A minibinder against DivIVA from Sphaerisporangium

DivIVA is a bacterial protein associated with cell division, and the sequence used here may be only one domain of it. Its binding site runs along two helical stretches, where leucines, valines and alanines form a long nonpolar surface interspersed with charged residues.

Target sequence: MTRADHRQDVKDALWEVQALKRELAEVRREVGQLRKRVESAAAAPVKATDPALGAKVAETHRLASETASAVDHLLQADVLLWQAVEEIREGDRPAADGPAPRGDA

The starting design is an 86-residue minibinder that meets this site mainly with its second and third helices.

Starting sequence: SWRREVDEEAAERKFRDFRPGGGDGPGDFLTELKRMLFKMERLFQKRQRVLRRVSPSRGPPKLVRAARTNRRVAEFFSALMELIEA

Nothing here has been assayed: the structures and all effects on binding are a model's predictions. Each round makes one change to the template, the best design so far, and is judged against it.

The first round makes K46R in the binder's second helix, where the lysine lies against target L20 and forms a salt bridge with E23. Introducing K46R is predicted to leave binding intact. The arginine keeps both partners and also pairs with target E16, but binder R53 loses its own bridge to E16, so the gain may be only an exchange. The template is unchanged.

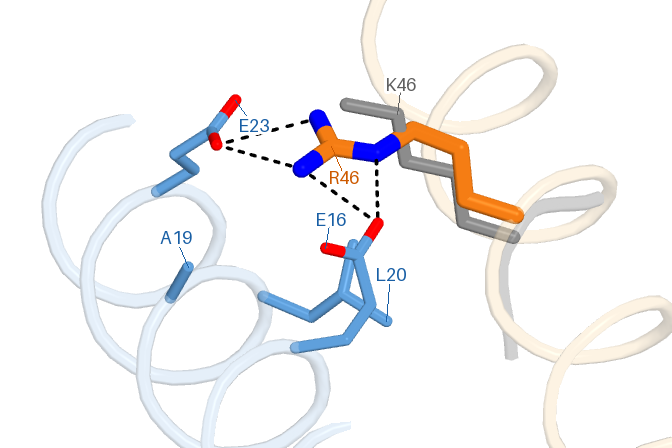
K46R beside target E16, A19, L20 and E23, with the old side chain gray, the new one orange and target residues blue. These views use one predicted model apiece and draw its polar contacts as dashes; the discussion ignores those that don't recur across predictions.

R72E reverses a charge in the third helix, at a position with no steady target contact. Predicted affinity for the variant stays about the same. The glutamate finds no partner either, which probably explains the indifference, and R72 stays.

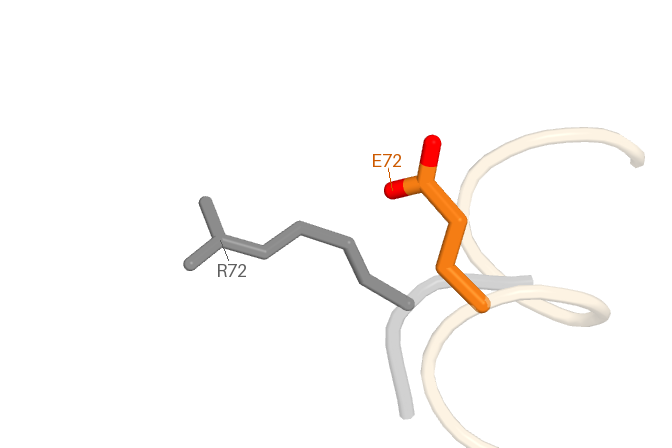
R72E, with no target residue near enough to draw.

E32L replaces a second-helix glutamate that forms a salt bridge with target R37. The predicted outcome is no real change in affinity. The leucine rests on target L34 instead, and nonpolar contact may roughly repay the lost charge pair. The template keeps E32.

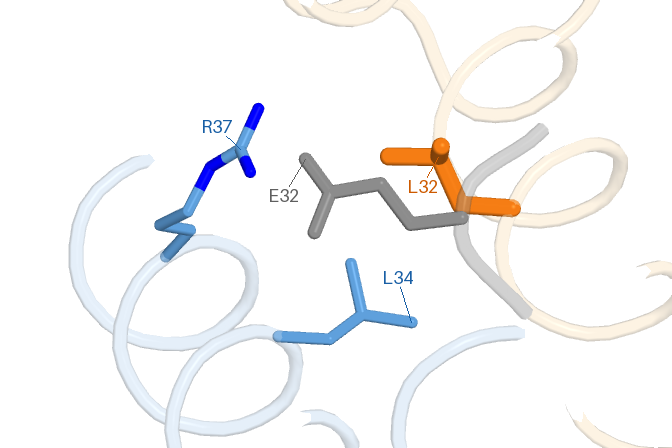
E32L with target L34 and R37.

R49Y removes another second-helix salt bridge, this one to target E16. Introducing it is expected to lower binding, and it is set aside. The model cannot place this variant reliably, so its contacts are unknown. Loss of the positive charge beside E16 is one possible cause, and the bulky ring is another.

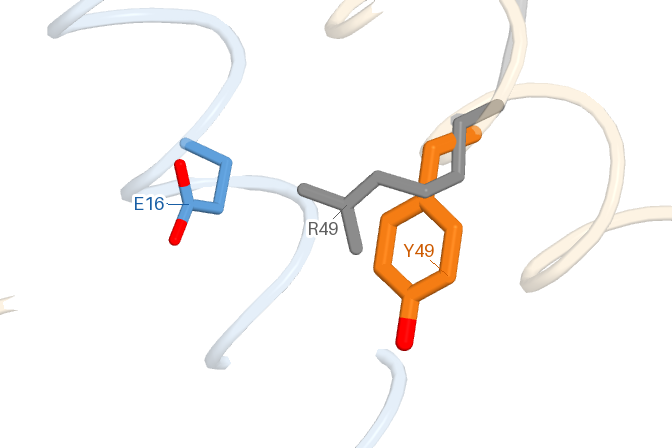
R49Y with target E16.

R47I alters a second-helix arginine that lies along target L74, D78 and L81 and pairs its charge with D78. Predicted affinity holds about level. The isoleucine only grazes those residues and target L20 and L24, which suggests that the arginine's salt bridge brings little net benefit. R47 remains in the template.

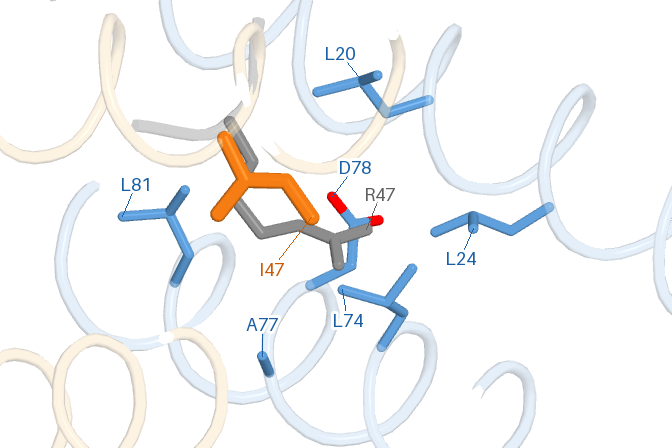
R47I among target L20, L24, L74, A77, D78 and L81.

F18L falls in the first helix, where the phenylalanine has no lasting contact with the target. The computed outcome is essentially unchanged affinity. The leucine also stays clear of the target, and although a few contacts lapse elsewhere, they seem to matter little. The change is not adopted.

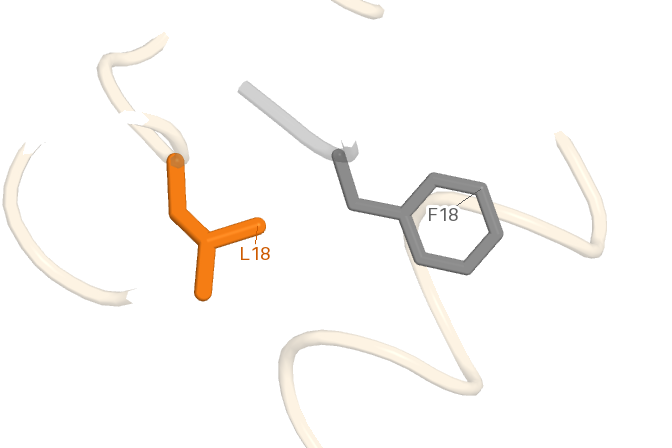
F18L, with the old binder overlaid on the new pose and no target residue in range.

V73M lengthens a third-helix side chain that touches target H73 and L74. Introducing methionine is predicted to preserve binding. It meets the same residues, so its extra length apparently finds nothing more to grip, and the valine stays.

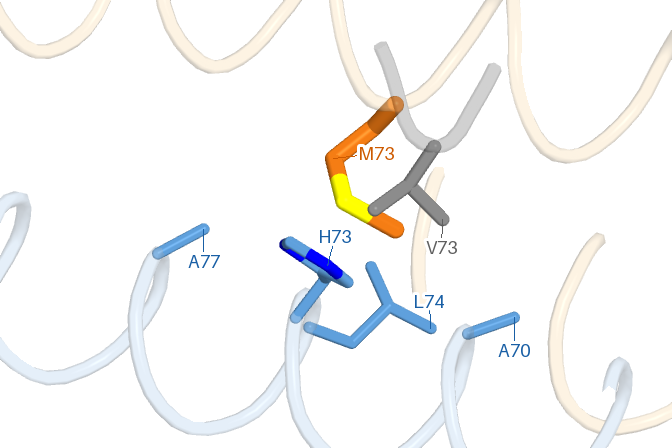
V73M with target A70, H73, L74 and A77.

K62H changes a third-helix lysine that contacts target A84 and forms a salt bridge with E87. Predicted affinity for this variant barely moves. The histidine keeps both neighbors and hydrogen-bonds to E87, which seems an adequate substitute for the charge pair. The template retains K62.

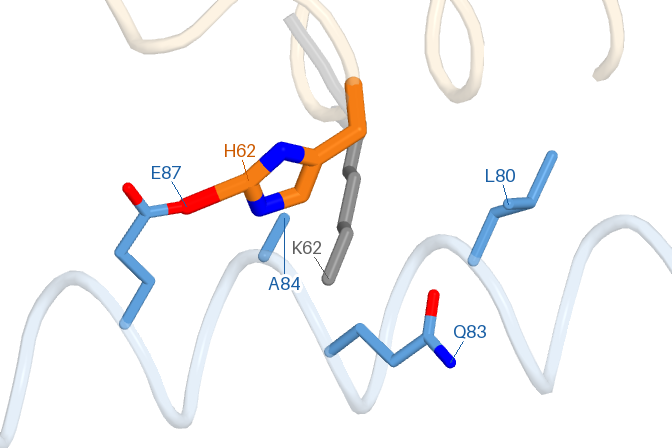
K62H with target L80, Q83, A84 and E87.

F18N puts a small polar residue in place of the first-helix phenylalanine, which stands clear of the target. The predicted outcome is no appreciable change in affinity. Like leucine, asparagine makes no steady contact, consistent with a position outside the interface. F18 is kept.

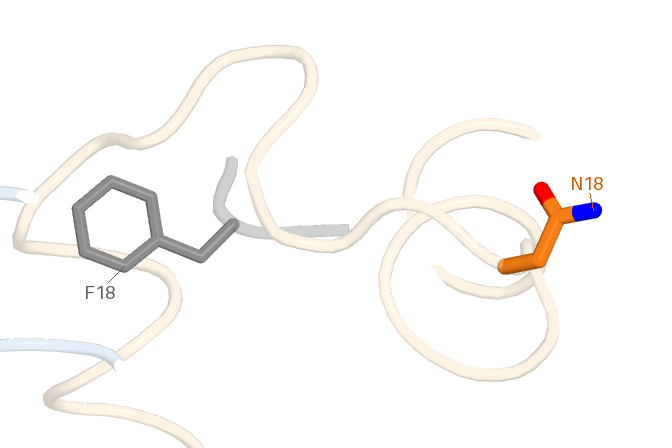
F18N, with the old binder superposed on the new pose and no target residue close enough to show.

F29W enlarges a second-helix ring that sits among target L34, R37, V38, A41 and T60. Introducing tryptophan should, by the model, leave binding much as it is. The larger ring gains target V57 and gives up R37, so this patch appears to have room for it without rewarding it. The phenylalanine stays.

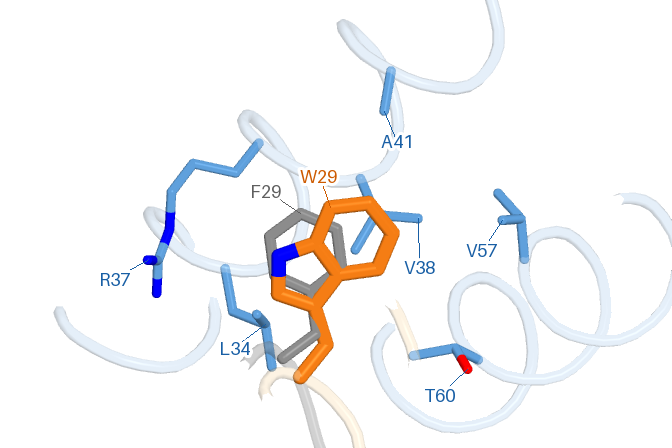
F29W among target L34, R37, V38, A41, V57 and T60.

L80F replaces a third-helix leucine that only brushes target L63, E66 and T67. Predicted affinity goes down, and the change is dropped. The phenylalanine actually makes firmer contact with target L63 and T67, so the contacts do not readily explain the loss. A rigid ring may crowd the neighboring helices.

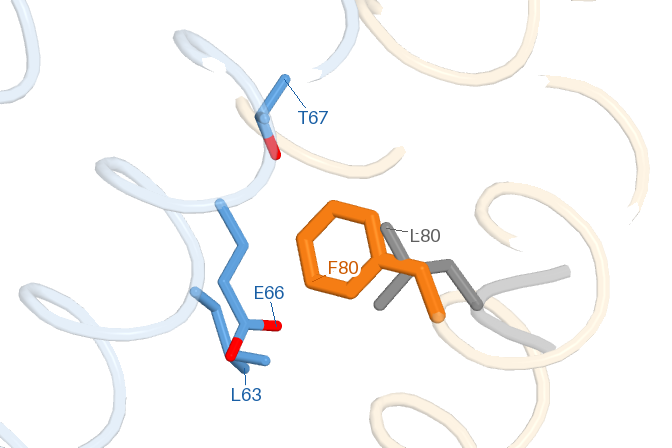
L80F with target L63, E66 and T67.

L33A trims a second-helix leucine nestled among target L34, L63, A64 and T67. The predicted outcome is a large loss of affinity, and L33 stays. No dependable arrangement emerges for the complex. The leucine touches both helical stretches of the target, and alanine probably leaves a cavity where it served as a hydrophobic anchor.

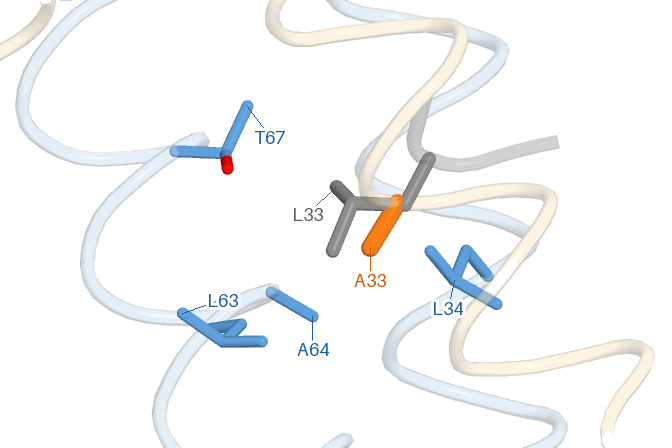
L33A among target L34, L63, A64 and T67.

A66V adds bulk in the third helix, where alanine faces target L80 and L81. Introducing valine is predicted to leave binding about where it was. It touches the same leucines, suggesting that the extra volume is merely tolerated, and it is not carried forward.

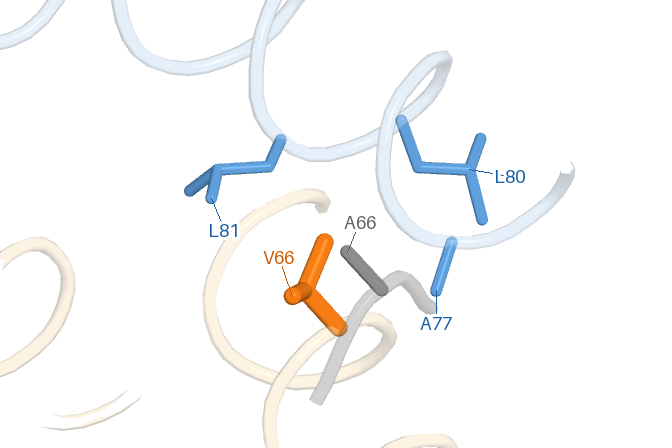
A66V with target A77, L80 and L81.

P60D replaces a proline near the start of the third helix that rests against target I88. Predicted affinity for the variant falls. The aspartate scarcely reaches I88, and contacts rearrange elsewhere. A carboxylate is a poor partner for isoleucine and may be repelled by nearby target E87, while the proline's stiffness may also be missed. P60 is retained.

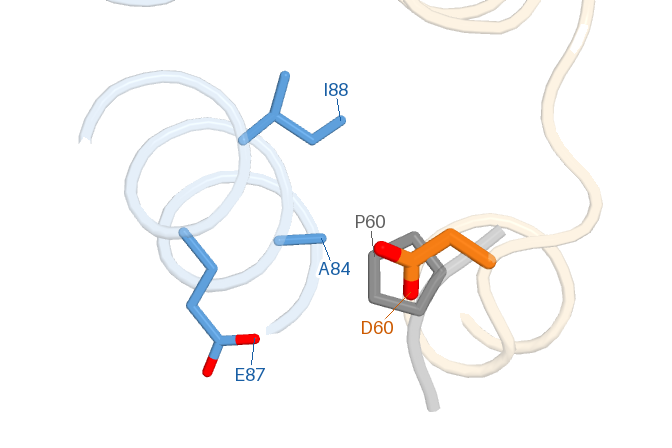
P60D with target A84, E87 and I88.

R47Q returns to the arginine that lies along target L74 and L81 and bridges to D78. The predicted outcome is a gain of affinity. The glutamine touches target L20 and A77 and hydrogen-bonds to both D78 and the backbone of L74. A compact, neutral amide may suit these largely nonpolar surroundings better than a long charged chain, while supplying bonds that the isoleucine side chain cannot. The R47Q variant becomes the template.

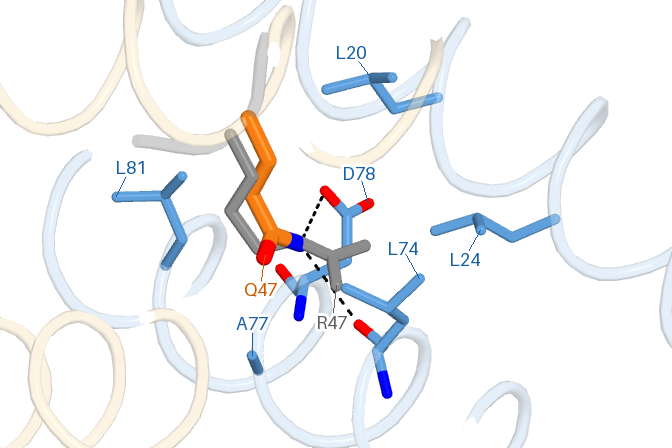
R47Q among target L20, L24, L74, A77, D78 and L81.

T69I alters a third-helix threonine that, in this template, touches target H73 and A77. Introducing isoleucine is predicted to raise binding. It keeps those neighbors and adds target Q76. Trading a hydroxyl for more hydrocarbon probably covers this surface better and costs less to remove from water. The template now carries R47Q/T69I.

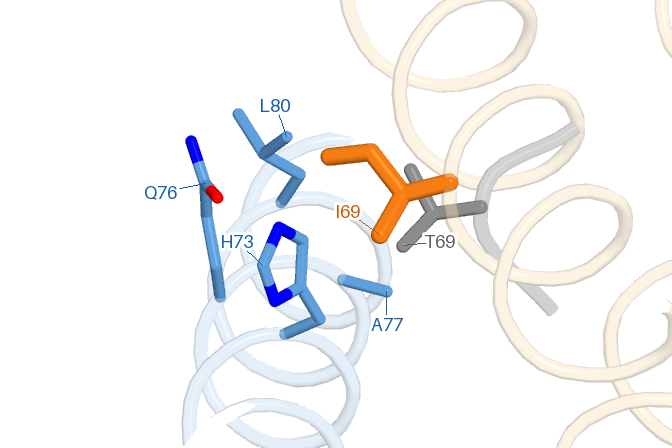
T69I with target H73, Q76, A77 and L80.

L51V shortens a second-helix leucine that leans on target L81. Predicted affinity for this variant declines. The valine still touches L81, so the contacts offer no clear cause, though its shorter reach and weaker preference for helices could both contribute. L51 stays.

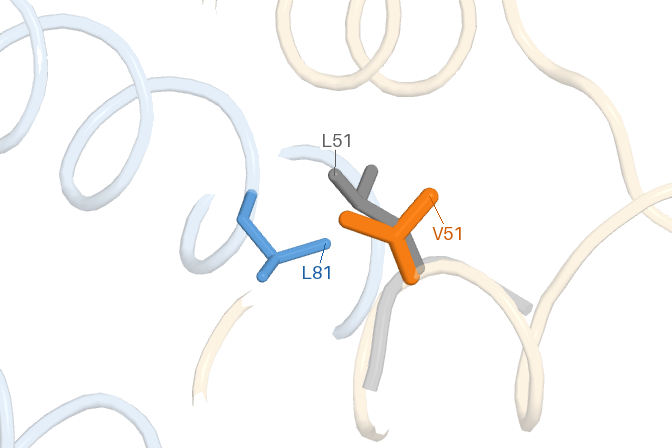
L51V with target L81.

The best design overall is R47Q/T69I. Its predicted binding is far better than that of the starting design, and its interface is modelled with confidence.

Final sequence: SWRREVDEEAAERKFRDFRPGGGDGPGDFLTELKRMLFKMERLFQKQQRVLRRVSPSRGPPKLVRAARINRRVAEFFSALMELIEA

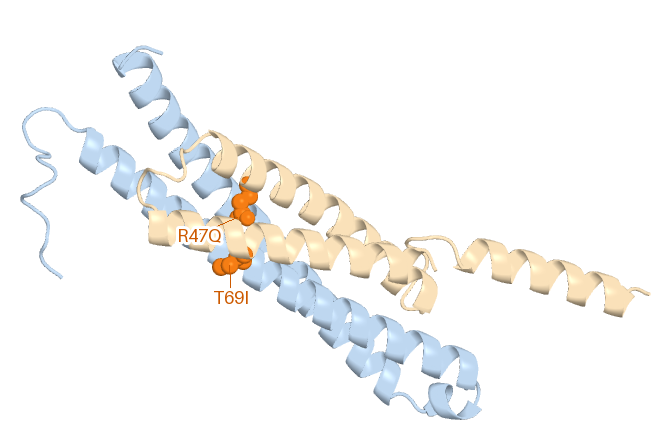
The final complex, with the target pale blue, the binder pale orange and the side chains that differ from the start as orange spheres.

Against this target, the predictions favor a long hydrophobic face with well-placed polar groups. Binder position 33 wants a substantial nonpolar side chain, such as leucine, between target L34 and L63. Position 47 does best with a neutral amide that bonds to target D78 and the L74 backbone, and position 69 prefers isoleucine to threonine against target H73, Q76 and A77. Binder M36, M40, L43, V50 and F76 extend the nonpolar face, though no round tests them.

The predictions also favor keeping binder R49, L51, P60 and L80, and avoiding alanine at 33, tyrosine at 49, valine at 51, aspartate at 60 and phenylalanine at 80. Extra bulk at 29, 66 or 73 brings no computed benefit, the salt bridges from 32 and 62 can be traded for other contacts, and positions 18 and 72, away from the target, tolerate the changes tried.